# Mutating a minibinder against a Sphingomonas ester cyclase

The target is an ester cyclase, or possibly one domain of it, from an unclassified Sphingomonas.

Target sequence: MTTPEVQAGLTMEIYEGFKLNQTKRWNAIVHPDVMTNSPAGRDIAGREALQSWIKAFHVAFDLRVDLIDHYLAGDRGLVTINLHWKHDRGAFFGLEPTGQSGTSIESFILQLKDGLVTHFTVADQSLDLAIYLHEQGMEMPRRATPPALIAG

Starting binder: GQRATSLRATADVTRDELRDAELLLLDRDGRSIYEVDTSNARFLDGDTRAVIDADVPNLLVESVELFLDGAREGREVPSDLRP

The predicted pose of the binder on its target:
Amino acid sequence: MTTPEVQAGLTMEIYEGFKLNQTKRWNAIVHPDVMTNSPAGRDIAGREALQSWIKAFHVAFDLRVDLIDHYLAGDRGLVTINLHWKHDRGAFFGLEPTGQSGTSIESFILQLKDGLVTHFTVADQSLDLAIYLHEQGMEMPRRATPPALIAG
Amino acid sequence: GQRATSLRATADVTRDELRDAELLLLDRDGRSIYEVDTSNARFLDGDTRAVIDADVPNLLVESVELFLDGAREGREVPSDLRP
């Protein structure tokens, strides 16, 4: 049951679910048909697809997440984080863990309707992660058609 | 925490509840580091108690917790972790 207290904490729930790899907490605040756009994929339809994407990232990397800012203004929300990643958990696009790490500043840009997130857009500065993947042999496509992350 | 390569967990749940739940291994910061496959759970006591055996990849586990469908907080379940 969604309560006013849960809705008032919506951006914190987005942050905590991502940080702790517990995105089923989003079932009360993210629309089942949410549309997700991120550097890793465009027009990803559905809450389950979004949750699987986040889980796959945590399967490959140890993620340390610090909150920079968050707010909700009307039907728009923002969560900005400093994401520290270490490739030490599992394979990522076929690359076994190397122990390397990096950081990025990322924003989750949220649009709401009737108290539920309907659009989830990731804006990030993941250049160091992109450079890391390229240095490890992942070919950067000449067109921005990134491969899907492998769900475990 | 305890380093583990296998576990046995016992949970007081029905089949329907377990189907929709997550059985998670958490680290000391509360992050989920592994989701246990519960599809082969054995049910006892008239399908009110589940026993789950699983291999896990050599993980340092702080707690084994069951998260019912969409719950913010898990409940720790009896478990036997083996290195």

Every structure and effect described here comes from computer prediction rather than measurement.

## 1. Valine in place of Arg31

The binder's loop residue Arg31 rests on target Leu20 and pairs with target Asp62, but lies near the target's positive Arg89. Is this mutant a weaker or stronger partner?

Prediction: Much stronger, and it becomes the incumbent. Val31 keeps the Leu20 contact, while binder Asp27 gains salt bridges to target Arg64 and Arg89. Relief from charge repulsion probably outweighs the lost Asp62 pairing.

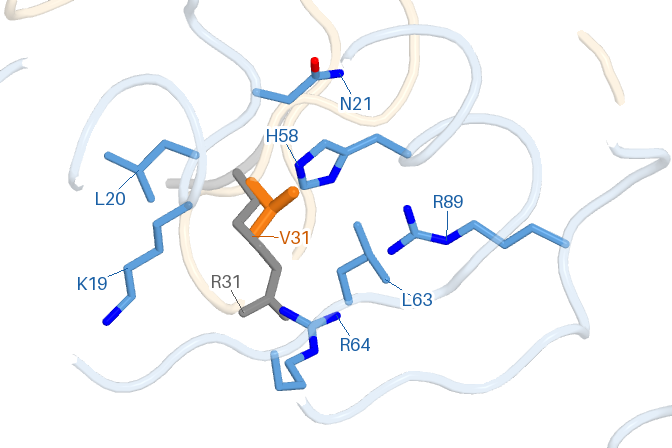
Valine in place of Arg31 near target Leu20, Arg64 and Arg89, with the old side chain gray, the new one orange and target residues blue. These views use one predicted model apiece and draw its polar contacts as dashes; the description keeps to bonds found in a majority of the models.

## 2. Valine in place of Ile33

Binder Ile33, on a strand, lies against target Arg89. Is binding lower or higher after this mutation?

Prediction: Far lower, so Ile33 stays. The model cannot place the mutant reliably. Valine is one carbon smaller, which may weaken packing against Arg89 or within the binder.

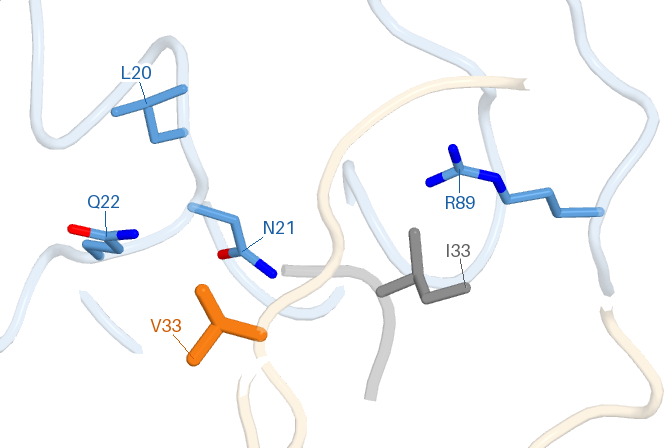
Valine in place of Ile33, overlaid on the earlier pose, near target Leu20 and Arg89.

## 3. Methionine in place of Glu22

The binder's strand residue Glu22 leans on target Lys24. Would this mutant lose grip?

Prediction: Yes, its grip would loosen greatly, and Glu22 remains. No dependable complex emerges. Methionine can pack, but lacks the negative charge that likely suits a lysine neighbor.

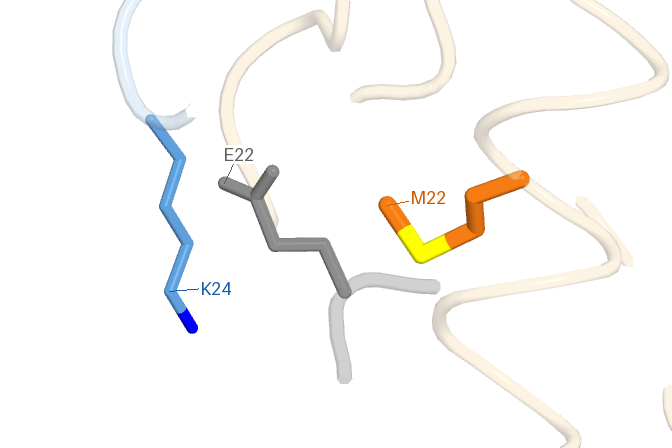
Methionine in place of Glu22, overlaid on the earlier pose, beside target Lys24.

## 4. Glutamate in place of Phe67

Binder Phe67 extends from a strand onto target Gln22. Would this mutant be preferred over the incumbent?

Prediction: No, the incumbent binds far better and stays. The mutant's placement is uncertain. A carboxylate is probably a poor substitute for a nonpolar packing surface.

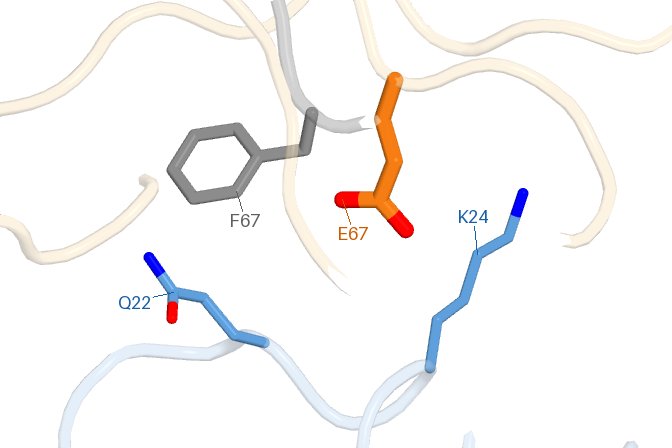
Glutamate in place of Phe67, near target Gln22 and Lys24.

## 5. Asparagine in place of Ser32

The binder's loop residue Ser32 hydrogen-bonds through its backbone to target Leu20 and Asn21, and nestles against the latter. Does the mutation make a weaker or stronger partner?

Prediction: Stronger, and the mutant takes over. Asn32 keeps those contacts and adds a side-chain hydrogen bond to Asn21's backbone, a plausible source of the gain. Binder Glu22 also trades its packing on target Lys24 for a salt bridge to target Lys55.

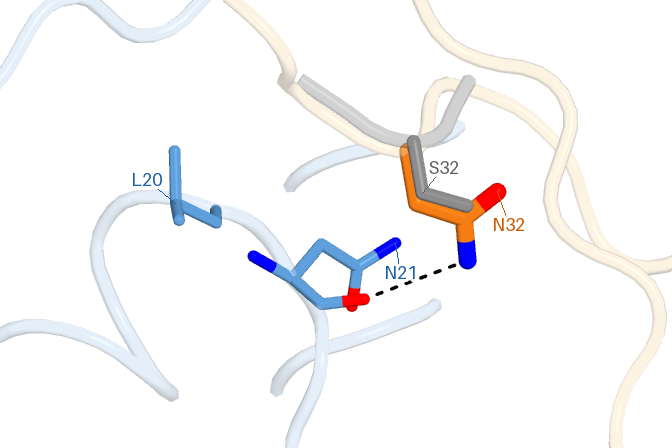
Asparagine in place of Ser32, beside target Leu20 and Asn21.

## 6. Valine in place of Asp27, methionine in place of Leu68

Both sit in binder loops: Asp27 pairs with target Arg64, and Leu68 grazes target Lys24. Is binding lower or higher with both mutations?

Prediction: Far lower, and neither is kept. The model finds no convincing arrangement. Losing the salt bridge could be responsible, but this mutant cannot separate the two effects.

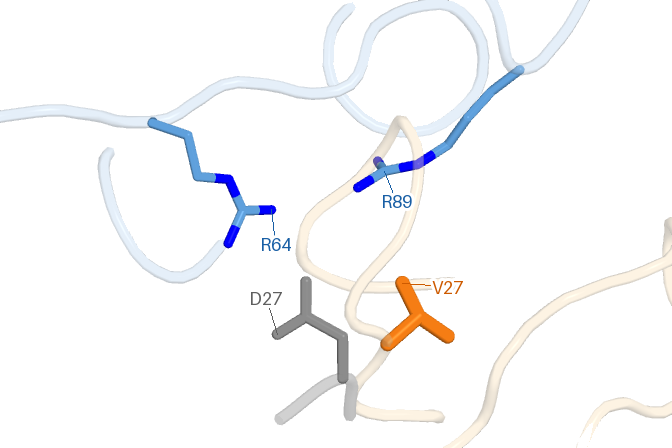
Valine in place of Asp27, overlaid on the earlier pose, near target Arg64 and Arg89.

## 7. Serine in place of Arg72

In the incumbent, the loop residue Arg72 only brushes target Arg25. Would this mutant lose grip?

Prediction: Yes, its grip would loosen, so the incumbent stands. Ser72 settles against Arg25, but binder Glu22 loses its salt bridge to target Lys55, and binder Leu24 and Gly30 leave target Gln22. These losses may outweigh the new packing here and elsewhere.

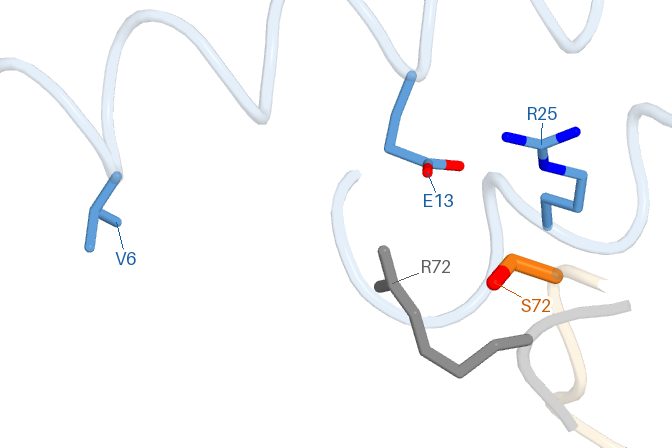
Serine in place of Arg72, with target Val6, Glu13 and Arg25.

## 8. Valine in place of Glu35

Binder Glu35, on a strand, lies along target Lys55 and forms a salt bridge with it. Would this mutant be preferred?

Prediction: No, the incumbent binds much better and keeps Glu35. No trustworthy binding mode appears, probably because valine has neither the reach nor the charge to engage Lys55.

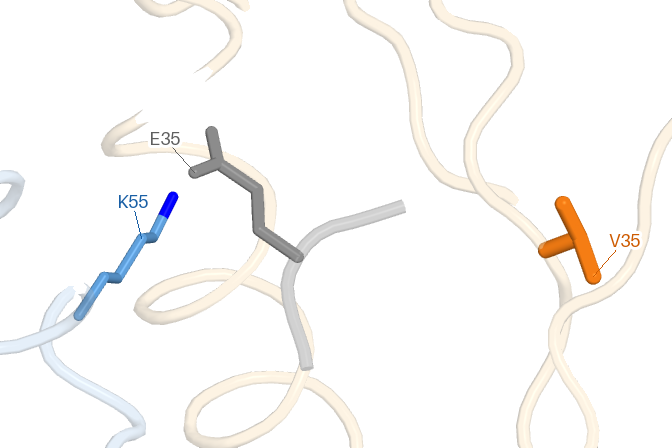
Valine in place of Glu35, overlaid on the earlier pose, beside target Lys55.

## 9. Valine in place of Asp27

This time binder Asp27, the salt-bridge partner of target Arg64, changes alone. Is the mutant a weaker or stronger partner?

Prediction: Much weaker, so Asp27 stays. Again the model cannot settle on a complex. This mutation is enough to account for mutant 6, whose methionine remains unjudged, and suggests that a negative charge suits this spot.

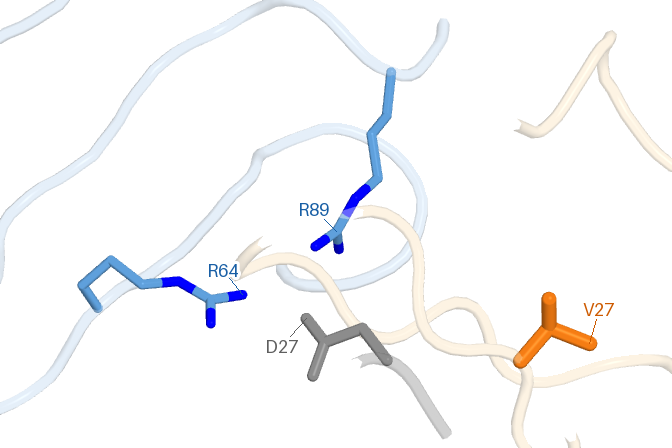
Valine in place of Asp27 alone, overlaid on the earlier pose, near target Arg64 and Arg89.

## 10. Leucine in place of Phe67, serine in place of Arg72

Binder Phe67 now rests on target Lys24 and Arg25, while binder Arg72 skims Arg25. Is binding lower or higher after both mutations?

Prediction: Higher, and both carry forward. Leu67 touches target Gln22, Lys24 and Arg25. Ser72's backbone hydrogen-bonds to Arg25, and binder Gly70 gains a backbone-to-backbone bond with Lys24.

Serine alone is unfavorable in mutant 7, so leucine makes the difference, by itself or in partnership with serine. Its smaller size may let the neighboring loop draw closer.

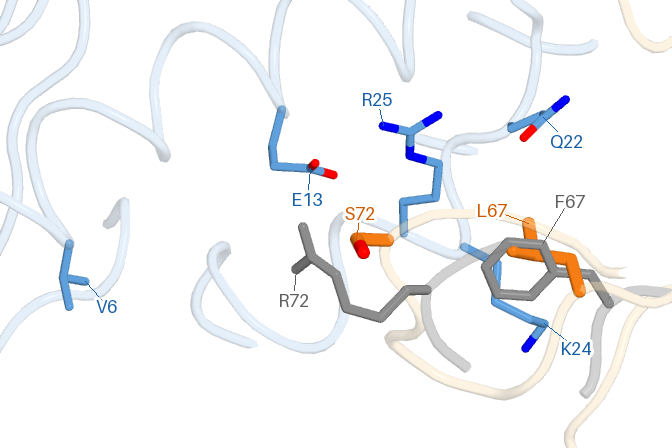
Leucine in place of Phe67 and serine in place of Arg72, near target Gln22, Lys24 and Arg25.

## 11. Histidine in place of Asn32

Binder Asn32 holds target Leu20 and Asn21 through several hydrogen bonds. Would this mutant lose grip?

Prediction: Yes, its grip would loosen sharply, and Asn32 is retained. The mutant has no reliable placement. A histidine ring may be too bulky where serine and asparagine fit.

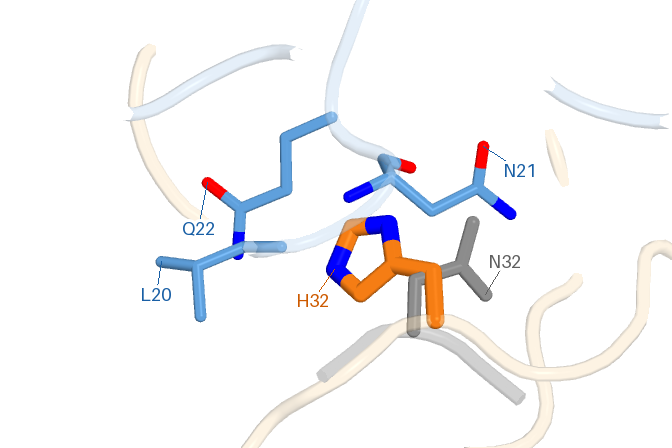
Histidine in place of Asn32, near target Leu20, Asn21 and Gln22.

## 12. Phenylalanine in place of Leu26

The binder's strand residue Leu26 makes glancing contact with target Gln22. Would this mutant be preferred?

Prediction: No, the incumbent binds far better and stays. Phe26 presses on Gln22, but binder Asp20 loses its backbone hydrogen bond to target Lys24, and binder Glu22 switches its salt bridge from target Lys55 to Lys24. The ring may shift the interface, though with other contacts gained, the size of the drop is unexplained.

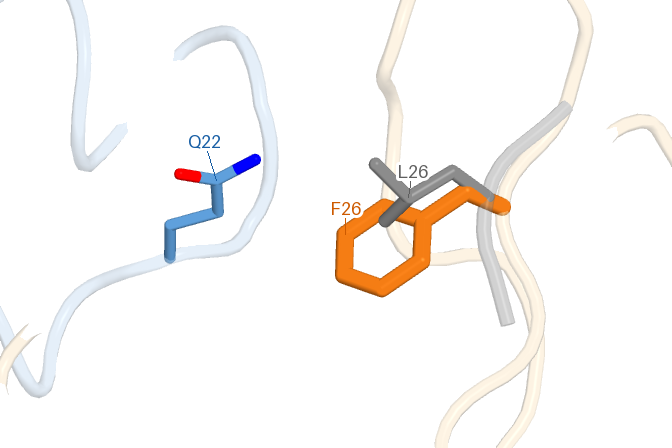
Phenylalanine in place of Leu26, beside target Gln22.

## 13. Lysine in place of Ala21, aspartate in place of Glu73

Binder Ala21, on a strand, just reaches target Lys24, and binder Glu73, in a loop, just reaches target Arg25. Is the double mutant a weaker or stronger partner?

Prediction: Much weaker, and both mutations are dropped. The modelled complex is unreliable. The added lysine might repel Lys24, but neither mutation can be singled out.

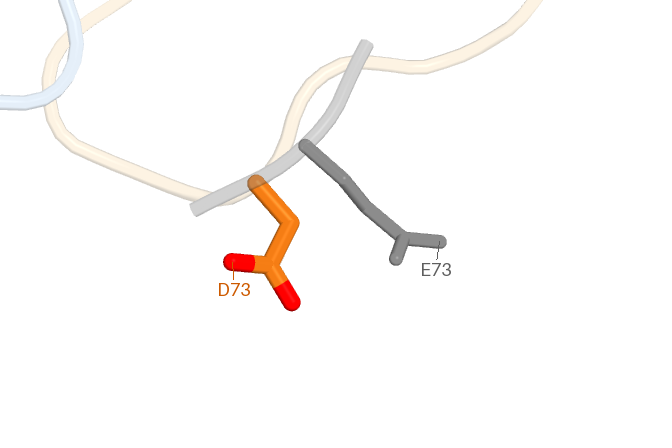
Aspartate in place of Glu73, overlaid on the earlier pose, with no target residue close enough to draw.

## 14. Phenylalanine in place of Leu24

Binder Leu24 sits on a strand, against target Gln22. Is binding lower or higher after this mutation?

Prediction: Far lower, so Leu24 remains. Phe24 still meets Gln22, but binder Leu67 no longer does, and binder Gly70 loses its backbone bond to target Lys24. The ring may crowd out its neighbors.

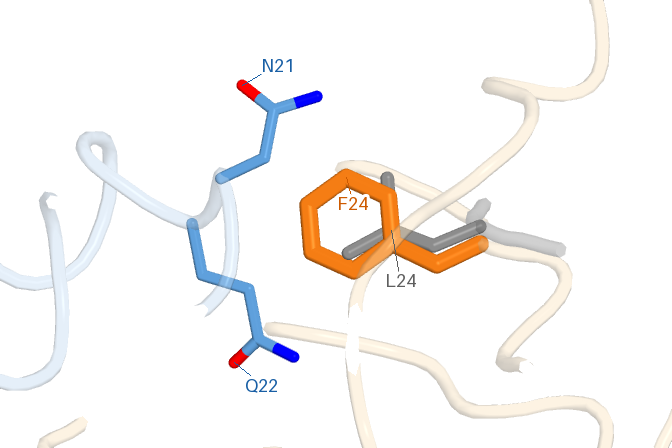
Phenylalanine in place of Leu24, near target Asn21 and Gln22.

## 15. Asparagine in place of Leu67

Binder Leu67 spans target Gln22, Lys24 and Arg25. Would this mutant lose grip?

Prediction: Yes, its grip would loosen greatly, and Leu67 stays. Asn67 only grazes Gln22 and Lys24, while binder Gly70's backbone bond and binder Glu22's salt bridge disappear. Together with the glutamate result, this suggests the position needs a nonpolar side chain.

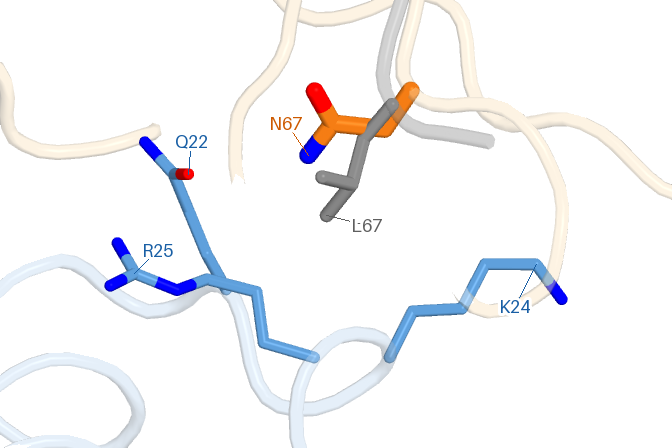
Asparagine in place of Leu67, near target Gln22, Lys24 and Arg25.

## 16. Proline in place of Gly74

The binder's loop residue Gly74 has no consistent contact with the target. Would this mutant be preferred?

Prediction: Yes, it binds better and becomes the incumbent. Pro74 rests on target Gln22, although binder Leu24 gives up its contact there. Proline adds nonpolar surface and may also stiffen the loop.

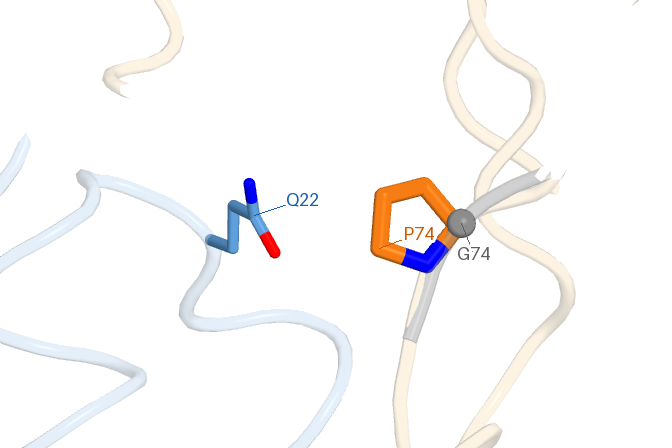
Proline in place of Gly74, beside target Gln22.

## 17. Methionine in place of Leu67

Binder Leu67 still covers target Gln22, Lys24 and Arg25. Is this mutant a weaker or stronger partner?

Prediction: Weaker, so leucine is kept. Met67 touches the same three residues, but binder Gly70 loses its backbone bond to Lys24, and binder Asp69 shifts its packing from target Asn27 to Lys24. Leucine's compact, branched shape may position that loop better.

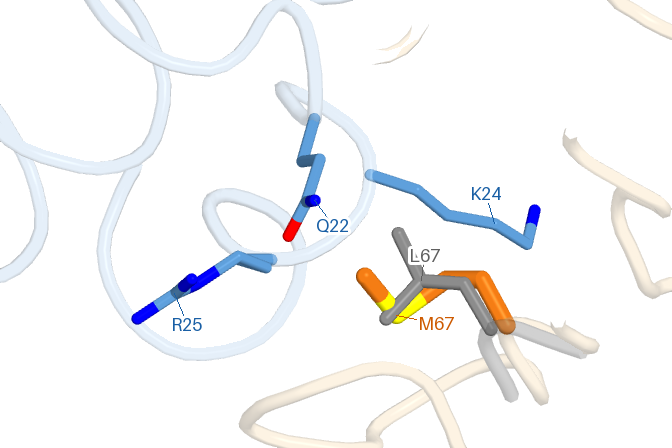
Methionine in place of Leu67, near target Gln22, Lys24 and Arg25.

## The best design

Mutant 16 ranks best, carrying Val31, Asn32, Leu67, Ser72 and Pro74. Its interface is modelled with confidence, and it is predicted to bind far better than the starting design.

Final binder: GQRATSLRATADVTRDELRDAELLLLDRDGVNIYEVDTSNARFLDGDTRAVIDADVPNLLVESVELLLDGASEPREVPSDLRP

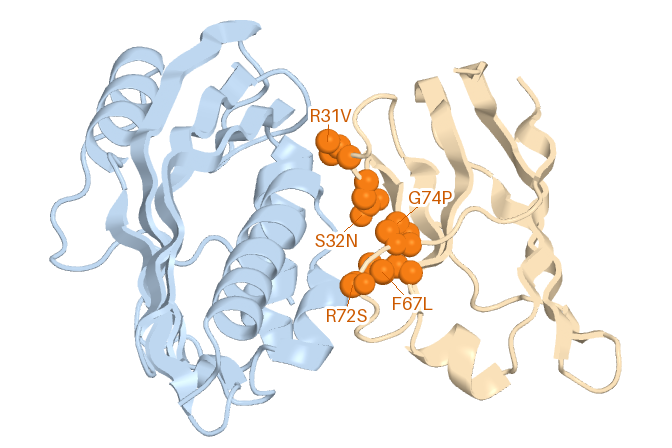
The final complex, with the target pale blue, the binder pale orange and the mutated side chains as orange spheres.

## What this target wants

The modelled interface centers on the target's Leu20, Asn21, Gln22, Lys24 and Arg25. The predictions favor compact nonpolar binder residues here: Val31 on Leu20, Pro74 on Gln22, and Leu67 across Gln22, Lys24 and Arg25. Backbone hydrogen bonds from binder Asp20, Gly30, Asn32, Gly70 and Ser72 line this stretch, and Asn32 adds one through its side chain. Ser72 is favored only alongside Leu67.

Around that patch, the predictions favor acidic side chains. Binder Glu22 and Glu35 pair with target Lys55, and binder Asp69 pairs with target Lys24. Binder Asp27 and Ile33 also appear worth keeping, although neither has a steady contact in the final model.

The predictions argue against removing the charge at binder positions 22, 27 or 35, placing arginine at 31, introducing aromatic rings at 24, 26 or 32, or putting a polar residue at 67.